# Minibinder mutations against acyl-[acyl-carrier-protein]--UDP-N-acetylglucosamine O-acyltransferase

The starting design was an 86-residue minibinder that lay with its first strand along a segment of this bacterial acyltransferase. All structures and binding outcomes here were computed, not measured.

Target sequence: MTTHQTSIISNNATIGGNVSIGQFTTIYDNVIIGDNVTIEGYCEIGVSNNLSEGLPLYIGNNSHIRSHSIFYEGSKFEEGLVTGHRVTVREKTAAEKICR

Starting design: DNWEYYRVRIMDYVYELGFLEVSDDYDIVEINIYKAGDESKYISLSESTVREILLEVLAIFGFSDLEILDFENKGNKVKVEVIAYR

Computed backbone of the complex, before any changes:
Amino acid sequence: MTTHQTSIISNNATIGGNVSIGQFTTIYDNVIIGDNVTIEGYCEIGVSNNLSEGLPLYIGNNSHIRSHSIFYEGSKFEEGLVTGHRVTVREKTAAEKICR
Amino acid sequence: DNWEYYRVRIMDYVYELGFLEVSDDYDIVEINIYKAGDESKYISLSESTVREILLEVLAIFGFSDLEILDFENKGNKVKVEVIAYR
Repeated sequence: MTTHQTSIISNNATIGGNVSIGQFTTIYDNVIIGDNVTIEGYCEIGVSNNLSEGLPLYIGNNSHIRSHSIFYEGSKFEEGLVTGHRVTVREKTAAEKICR
Repeated sequence: DNWEYYRVRIMDYVYELGFLEVSDDYDIVEINIYKAGDESKYISLSESTVREILLEVLAIFGFSDLEILDFENKGNKVKVEVIAYR
């Protein structure tokens, strides 16, 4: 796992192999990150609120989350998601890339 | 052509999206919209509702605006074609 000294990563998060986490990014408690994931700087990953109903944020293998994004807990991204910058993803969002 | 396909659920809707990058500034996006929970169920949306819900889903992919080229209510789905702008 590649991080910066300004990253804050909860000991309660589950993080896979070959993960890169950018500067000033926070990974909260109720988060599951797969393998080969890139999370750029200035992100808030797994912000909790009541709407998530305790469900974790799941970010599947090979995903790339661009900078300055906010992801609430309670959403599931199966794999291969590439986001834009400054995205806010609310609870109970599910996304998956379809290989054809 | 290099289409990329995604399936997304946000709240009451499921989106099947196909993205074709045309330039650094925009994609052509083809979308089918279904009711979440039962995709065989009847759905009919106004153009303004379609614009609102597609702006939310496309923002996840880094697009800030859209122009609807075509849309049609087709029983259990809404079929939409847009220009999506970064």

Binder Tyr5, Arg7 and Arg9 formed backbone hydrogen bonds with target Ile98, Glu96 and Ala94, respectively, as in a β-sheet. Between them, binder Tyr6, Val8 and Ile10 rested against target Lys97, Ala95 and Thr93. At either end, binder Glu4 formed a salt bridge with target Lys97, and binder Met11 lay against target Arg90. From the binder's first helix, Glu56 formed a salt bridge with that arginine, and Ile60 made a backbone hydrogen bond with target Gly84.

Each trial was built on, and compared with, the best design so far, called the working design. All mutations were in the binder.

## Trial 1: p.Glu4Asp

Computed against the starting design, p.Glu4Asp was flat for binding. Aspartate kept the negative charge on a side chain one carbon shorter, and the salt bridge with target Lys97 dwindled to a marginal contact. That bridge apparently contributed little. Glu4 was retained.

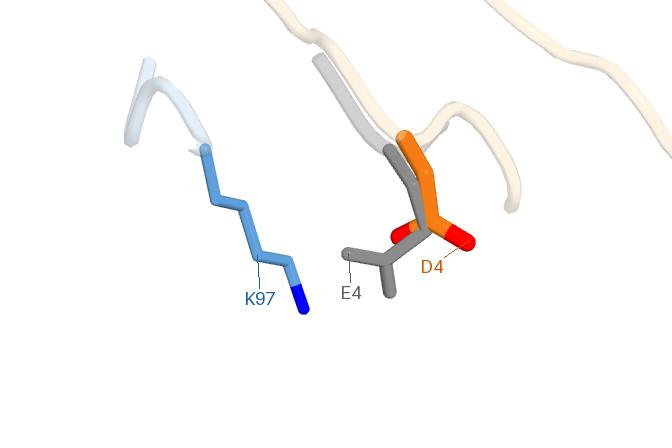
Close-up of p.Glu4Asp beside Lys97, with the old side chain in gray, the new one in orange and target residues in blue. Only one of the repeated predictions is pictured each time, with dashes for its possible hydrogen bonds; the discussion ignores those that don't recur across predictions.

## Trial 2: p.Ile10Ala + p.Glu56Pro

In the prediction, p.Ile10Ala + p.Glu56Pro seemed binding-neutral. The small alanine only grazed target Thr93, where isoleucine had packed, and proline gave up the helix's salt bridge with target Arg90. Neither contact looked essential at this stage, but the mutations brought no gain and were dropped.

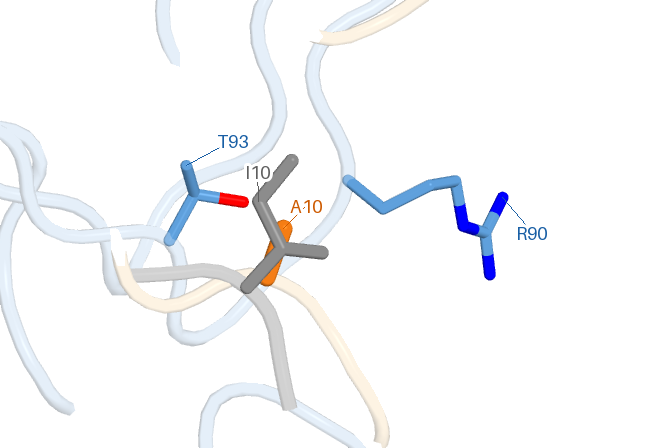
Close-up of p.Ile10Ala with target Arg90 and Thr93.

## Trial 3: p.Met11Glu + p.Ala59Ser

With p.Met11Glu + p.Ala59Ser, predicted affinity for the target rose. Glutamate, in the loop after the first strand, still lay against target Arg90 as methionine had, and its negative charge added a salt bridge. Helix position 59 only brushed target Val87 as either residue, while binder Tyr6 gained contact with target Leu81. The new charge pair was the likelier cause, though this trial could not separate the mutations. Both entered the working design.

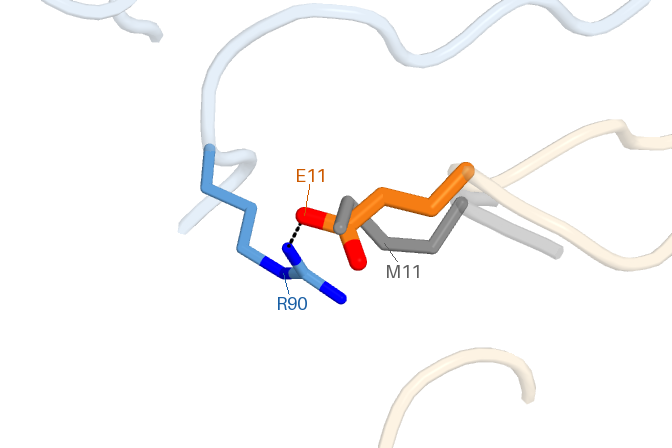
Close-up of p.Met11Glu with target Arg90.

## Trial 4: p.Tyr5Lys + p.Glu56Asp

When p.Tyr5Lys + p.Glu56Asp was modeled, the complex was destabilized. Lysine kept the backbone bond to target Ile98 but lost tyrosine's packing against target Arg100, whose positive charge may have repelled it. The shorter Asp56 no longer reached target Arg90, and binder Glu11 lost its hold on that arginine too. Either mutation could have been responsible, and neither was kept.

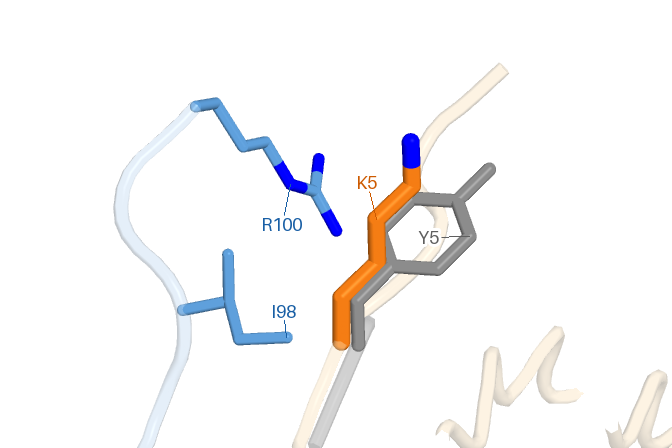
Close-up of p.Tyr5Lys with target Ile98 and Arg100.

## Trial 5: p.Val8Trp + p.Glu56Gln

The computed result for p.Val8Trp + p.Glu56Gln was strongly negative for binding. The binder could no longer be placed reliably, so its new contacts were unknown. Valine had fitted against target Ala95, where a bulky indole ring might force the paired strands apart. Glutamine removed a charge facing target Arg90, but trial 2 had tolerated such a loss, making tryptophan the stronger suspect. The pair was discarded.

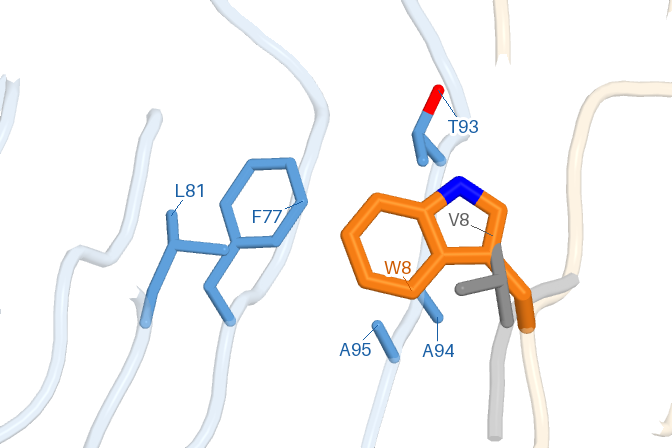
Close-up of p.Val8Trp with target Phe77, Leu81 and Thr93 to Ala95.

## Trial 6: p.Tyr6Trp

Modeling suggested that p.Tyr6Trp helped binding. Tyrosine had touched target Leu81 and Lys97, and the larger tryptophan extended that coverage to Gly80, Ala95 and Glu96. Binder Arg7 also gained a salt bridge with target Glu96. The broad ring probably suited a surface formed by both the target's strand and its neighboring loop. Made alone, this mutation could be credited with the gain, and it joined the working design.

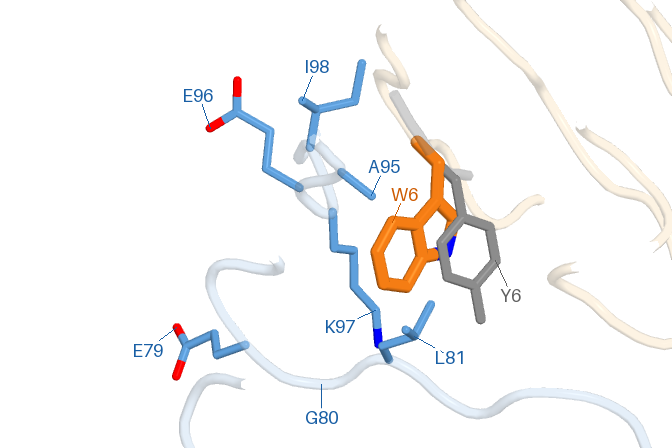
Close-up of p.Tyr6Trp with target Glu79 to Leu81 and Ala95 to Ile98.

## Trial 7: p.Trp6Asn + p.Ile10Glu

With p.Trp6Asn + p.Ile10Glu, predicted affinity fell sharply. The small, polar asparagine kept only the contact with target Lys97. Glu10 traded packing on target Thr93 for a salt bridge with target Arg90, while binder Glu4 and Arg7 lost their bridges and Glu11 its packing on Arg90. The new charge pair evidently could not offset these losses, and the working design stood.

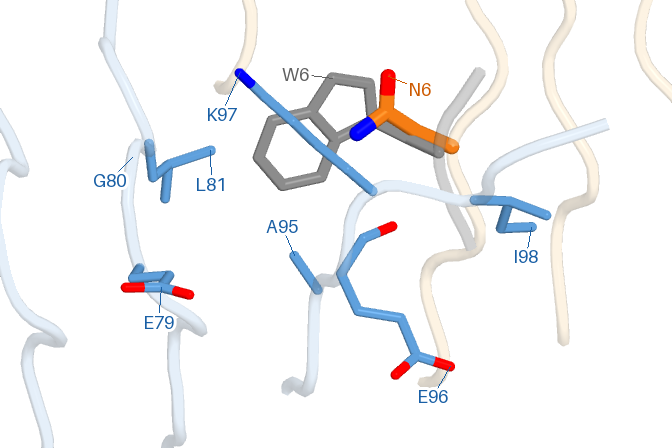
Close-up of p.Trp6Asn with target Glu79 to Leu81 and Ala95 to Ile98.

## Trial 8: p.Ser59Ala

When the reversion p.Ser59Ala was modeled, the complex was essentially unaffected. Both side chains made only glancing contact with target Val87. The serine hydroxyl thus seemed unimportant, pointing to Glu11 as the source of the gain in trial 3. Ser59 stayed.

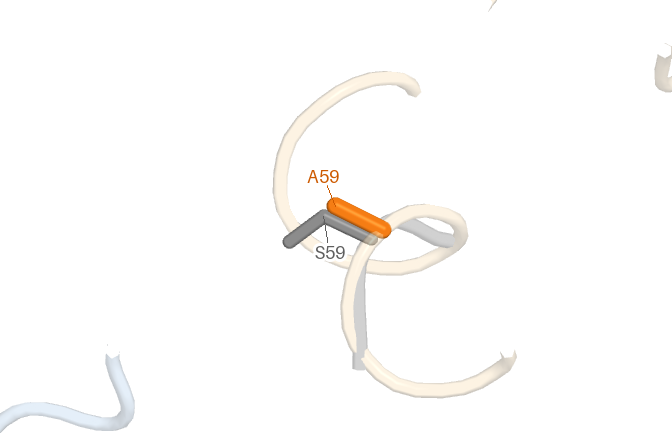
Close-up of p.Ser59Ala, with no target residue near enough to be drawn.

## Trial 9: p.Arg7His + p.Arg9Gln

Computed against the working design, p.Arg7His + p.Arg9Gln was flat for binding. His7 lost the salt bridge with target Glu96 but still lay against target Ile98, and both positions kept their backbone bonds. Binder Tyr5 and Glu11 lost some packing. Positions 7 and 9 seemed to act mainly through their backbones, which explained the tolerance. The arginines were retained.

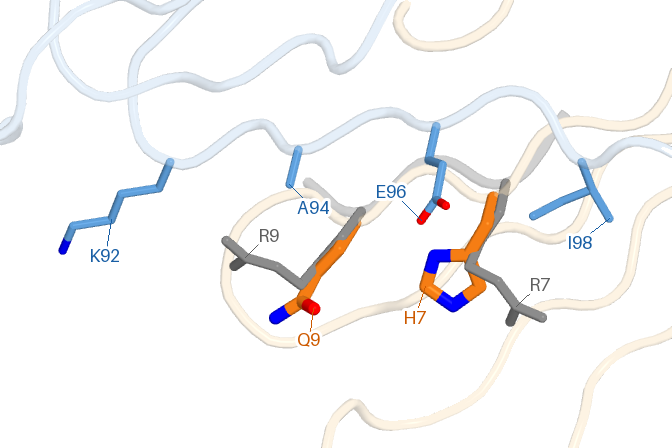
Close-up of p.Arg7His + p.Arg9Gln with target Lys92, Ala94, Glu96 and Ile98.

## Trial 10: p.Glu11Leu + p.Phe61Glu

In the prediction, p.Glu11Leu + p.Phe61Glu seemed to hurt binding badly, and no dependable bound arrangement emerged. Glu11 had engaged target Arg90 and Lys92, and leucine could not supply its charge. Phe61, on the binder's helix, had lightly touched the target loop from Leu81 to Gly84. A carboxylate there may have been poorly accommodated beside nonpolar residues, or may have disturbed the binder's fold. Both mutations were discarded.

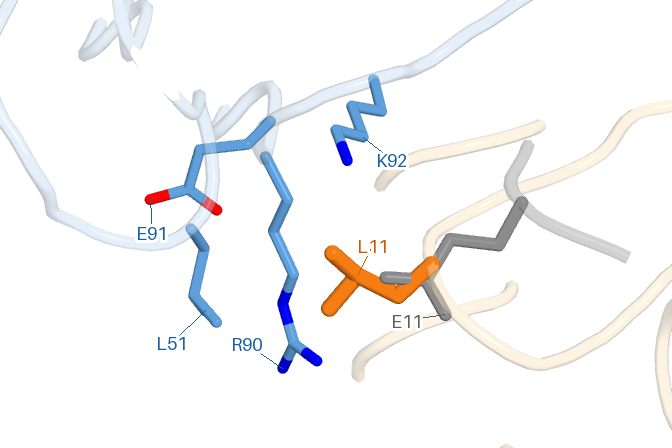
Close-up of p.Glu11Leu with target Leu51 and Arg90 to Lys92.

## Trial 11: p.Arg9Glu + p.Glu11Leu

With p.Arg9Glu + p.Glu11Leu, predicted affinity stayed about where it was. Glu9 kept the backbone bond to target Ala94 despite the reversed charge. Leu11 lost the salt bridge with target Arg90 and its contacts with target Lys92, but it still packed against Arg90, now joined by binder Ile10. Binder Arg7 lost its salt bridge.

Since leucine was tolerated here, p.Phe61Glu became the likelier cause of the collapse in trial 10, although Glu9 may have compensated for the missing charge. Neither mutation was adopted.

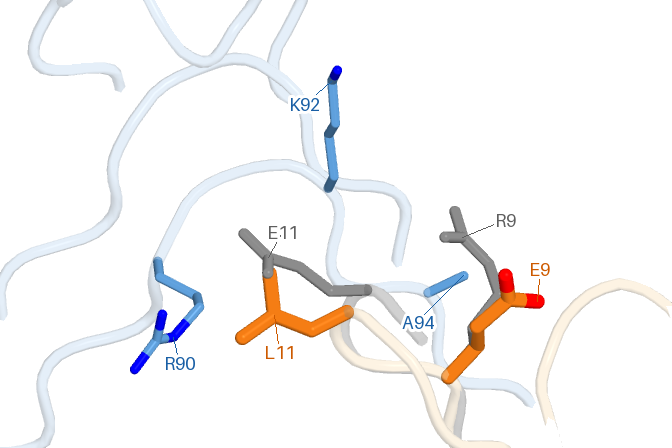
Close-up of p.Arg9Glu + p.Glu11Leu with target Arg90, Lys92 and Ala94.

## Trial 12: p.Ile10Leu + p.Phe61Tyr

Modeling p.Ile10Leu + p.Phe61Tyr left the complex about as stable as before. Leucine packed against target Arg90 instead of Thr93, and tyrosine settled against target Leu81, which phenylalanine had only brushed. Binder Glu16 gained a salt bridge with target Arg100, while Glu11 lost its backbone bond to target Lys92. Keeping one position aliphatic and the other aromatic probably made the swaps tolerable. The working design was unchanged.

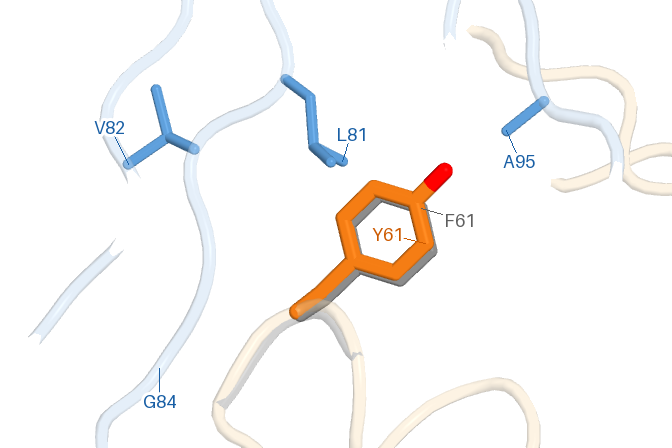
Close-up of p.Phe61Tyr with target Leu81, Val82, Gly84 and Ala95.

## Trial 13: p.Trp6Tyr + p.Ile10Met

The computed result for p.Trp6Tyr + p.Ile10Met was negative for binding. Tyrosine retained only target Lys97 from tryptophan's footprint, and methionine scarcely reached target Thr93. Binder Arg7 lost its salt bridge, and Tyr5 and Glu11 lost some packing. The decline fitted a reversal of trial 6, though methionine may have contributed. The pair was dropped.

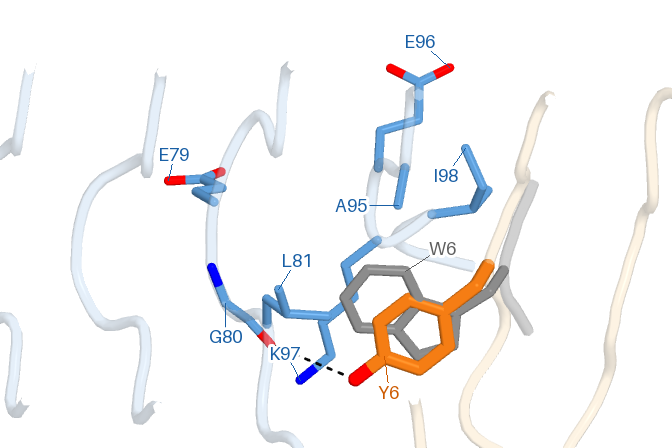
Close-up of p.Trp6Tyr with target Glu79 to Leu81 and Ala95 to Ile98.

## Trial 14: p.Tyr5Glu + p.Arg7Asn

As modeled, p.Tyr5Glu + p.Arg7Asn seemed binding-neutral. Both residues kept their backbone bonds and their packing against target Ile98. Position 5 lost contact with target Arg100, position 7 lost its bridge to target Glu96, and binder Val8 and Glu11 lost packing. The ring of Tyr5 thus looked dispensable, suggesting that trial 4 had suffered from lysine's charge or the disruption around Arg90. Neither mutation was carried forward.

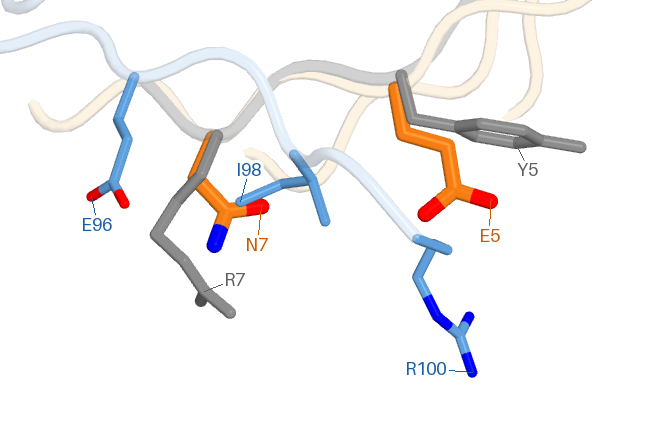
Close-up of p.Tyr5Glu + p.Arg7Asn with target Glu96, Ile98 and Arg100.

## Trial 15: p.Trp6Tyr + p.Ile10Thr

With p.Trp6Tyr + p.Ile10Thr, predicted affinity fell steeply. Tyrosine again touched only target Lys97, and threonine made faint contact with target Lys92 and Thr93. The losses elsewhere matched those of trial 13, which differed only at position 10, so the contacts did not explain the larger drop. A polar group may have suited that position less than a nonpolar one. Both mutations were discarded.

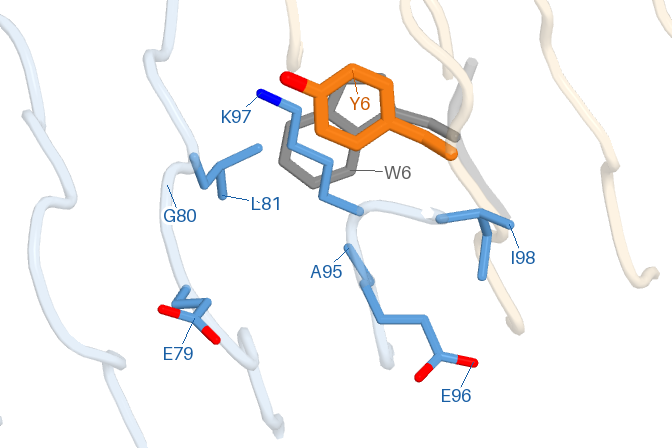
Close-up of p.Trp6Tyr with target Glu79 to Leu81 and Ala95 to Ile98.

## Trial 16: p.Asn32Asp + p.Tyr42Glu

When p.Asn32Asp + p.Tyr42Glu was modeled, the complex was stabilized. Neither position 32, in the binder's third strand, nor position 42, in a loop, had lasting contact with the target before or after. Binder Glu16 gained a salt bridge with target Arg100, but that had also appeared in trial 12 without benefit, so the contacts left the gain unexplained. Extra negative charge might have complemented the site's arginines and lysines, although it had brought no gain on the first strand. Both mutations entered the working design.

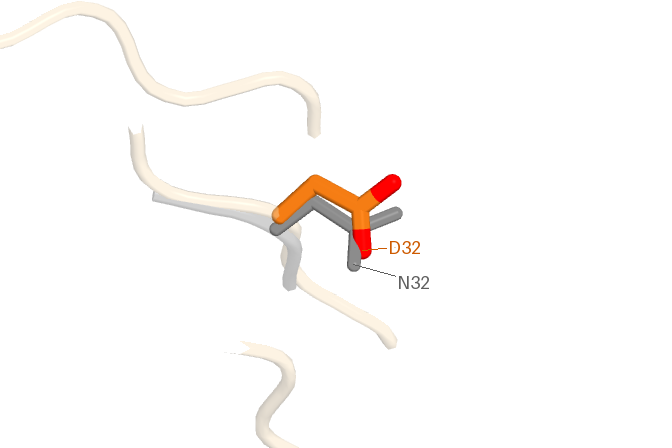
Close-up of p.Asn32Asp, with no target residue near enough to be drawn.

## Trial 17: p.Trp6Tyr + p.Val8Ile

Computed against the working design, p.Trp6Tyr + p.Val8Ile was negative for binding. Tyrosine covered only target Leu81 and Lys97, while isoleucine sat against target Ala95 as valine had. Binder Arg7 and Ile60 gained packing on target Glu96 and Phe77, respectively, but Ile10 and Glu11 lost theirs on target Thr93 and Arg90. The smaller ring was again the likely cause, though isoleucine was not tested alone. Neither mutation was kept.

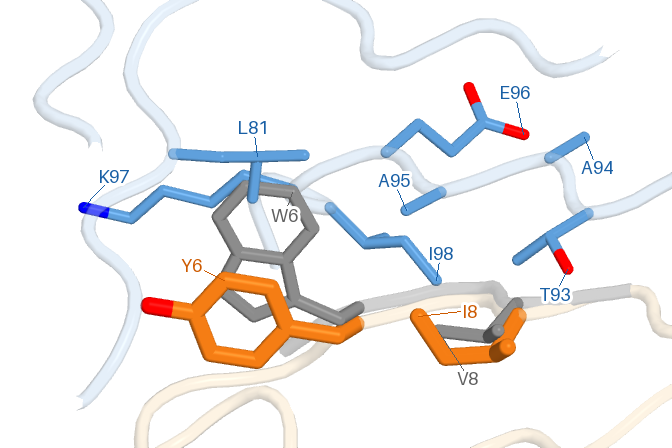
Close-up of p.Trp6Tyr + p.Val8Ile with target Leu81 and Thr93 to Ile98.

## Final design

The best design came from trial 16 and carried p.Tyr6Trp + p.Met11Glu + p.Asn32Asp + p.Tyr42Glu + p.Ala59Ser. It was predicted to bind far better than the starting design, with a confidently modeled interface.

Final sequence: DNWEYWRVRIEDYVYELGFLEVSDDYDIVEIDIYKAGDESKEISLSESTVREILLEVLSIFGFSDLEILDFENKGNKVKVEVIAYR

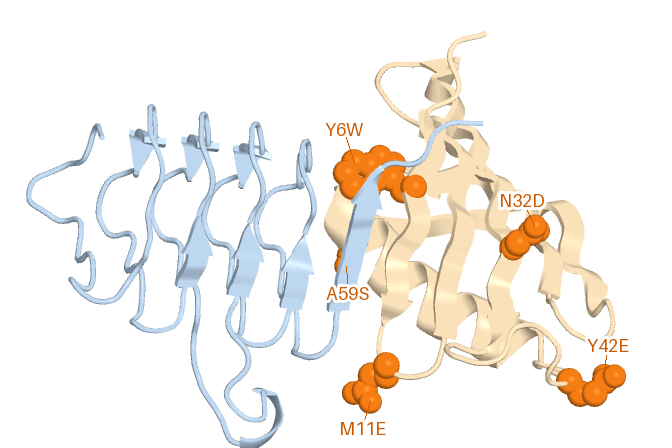
The final complex, with the target in pale blue, the binder in pale orange and side chains that differ from the start as orange spheres.

## What the target wanted from a binder

The predictions favored a strand paired with target Ala94 to Ile98 through the backbones of binder positions 5, 7 and 9, whose side chains could vary considerably. The clearest preference was for tryptophan at binder position 6, spanning target Gly80, Leu81 and Ala95 to Lys97. Beside it, they favored a compact valine at position 8 against target Ala95 and a nonpolar residue at position 10 near target Thr93.

Glutamates at binder positions 11 and 56 suited target Arg90, though each could be replaced in some combinations. On the helix, Ile60 supplied a backbone bond to target Gly84, and position 61 accepted either phenylalanine or tyrosine. The acidic pair Asp32 and Glu42 was also favored, for uncertain reasons.

The predictions argued most consistently against a smaller residue at position 6. They also cautioned against tryptophan at 8, glutamate or threonine at 10, glutamate at 61, and lysine at 5 combined with aspartate at 56, although each of these mutations was tested only alongside another.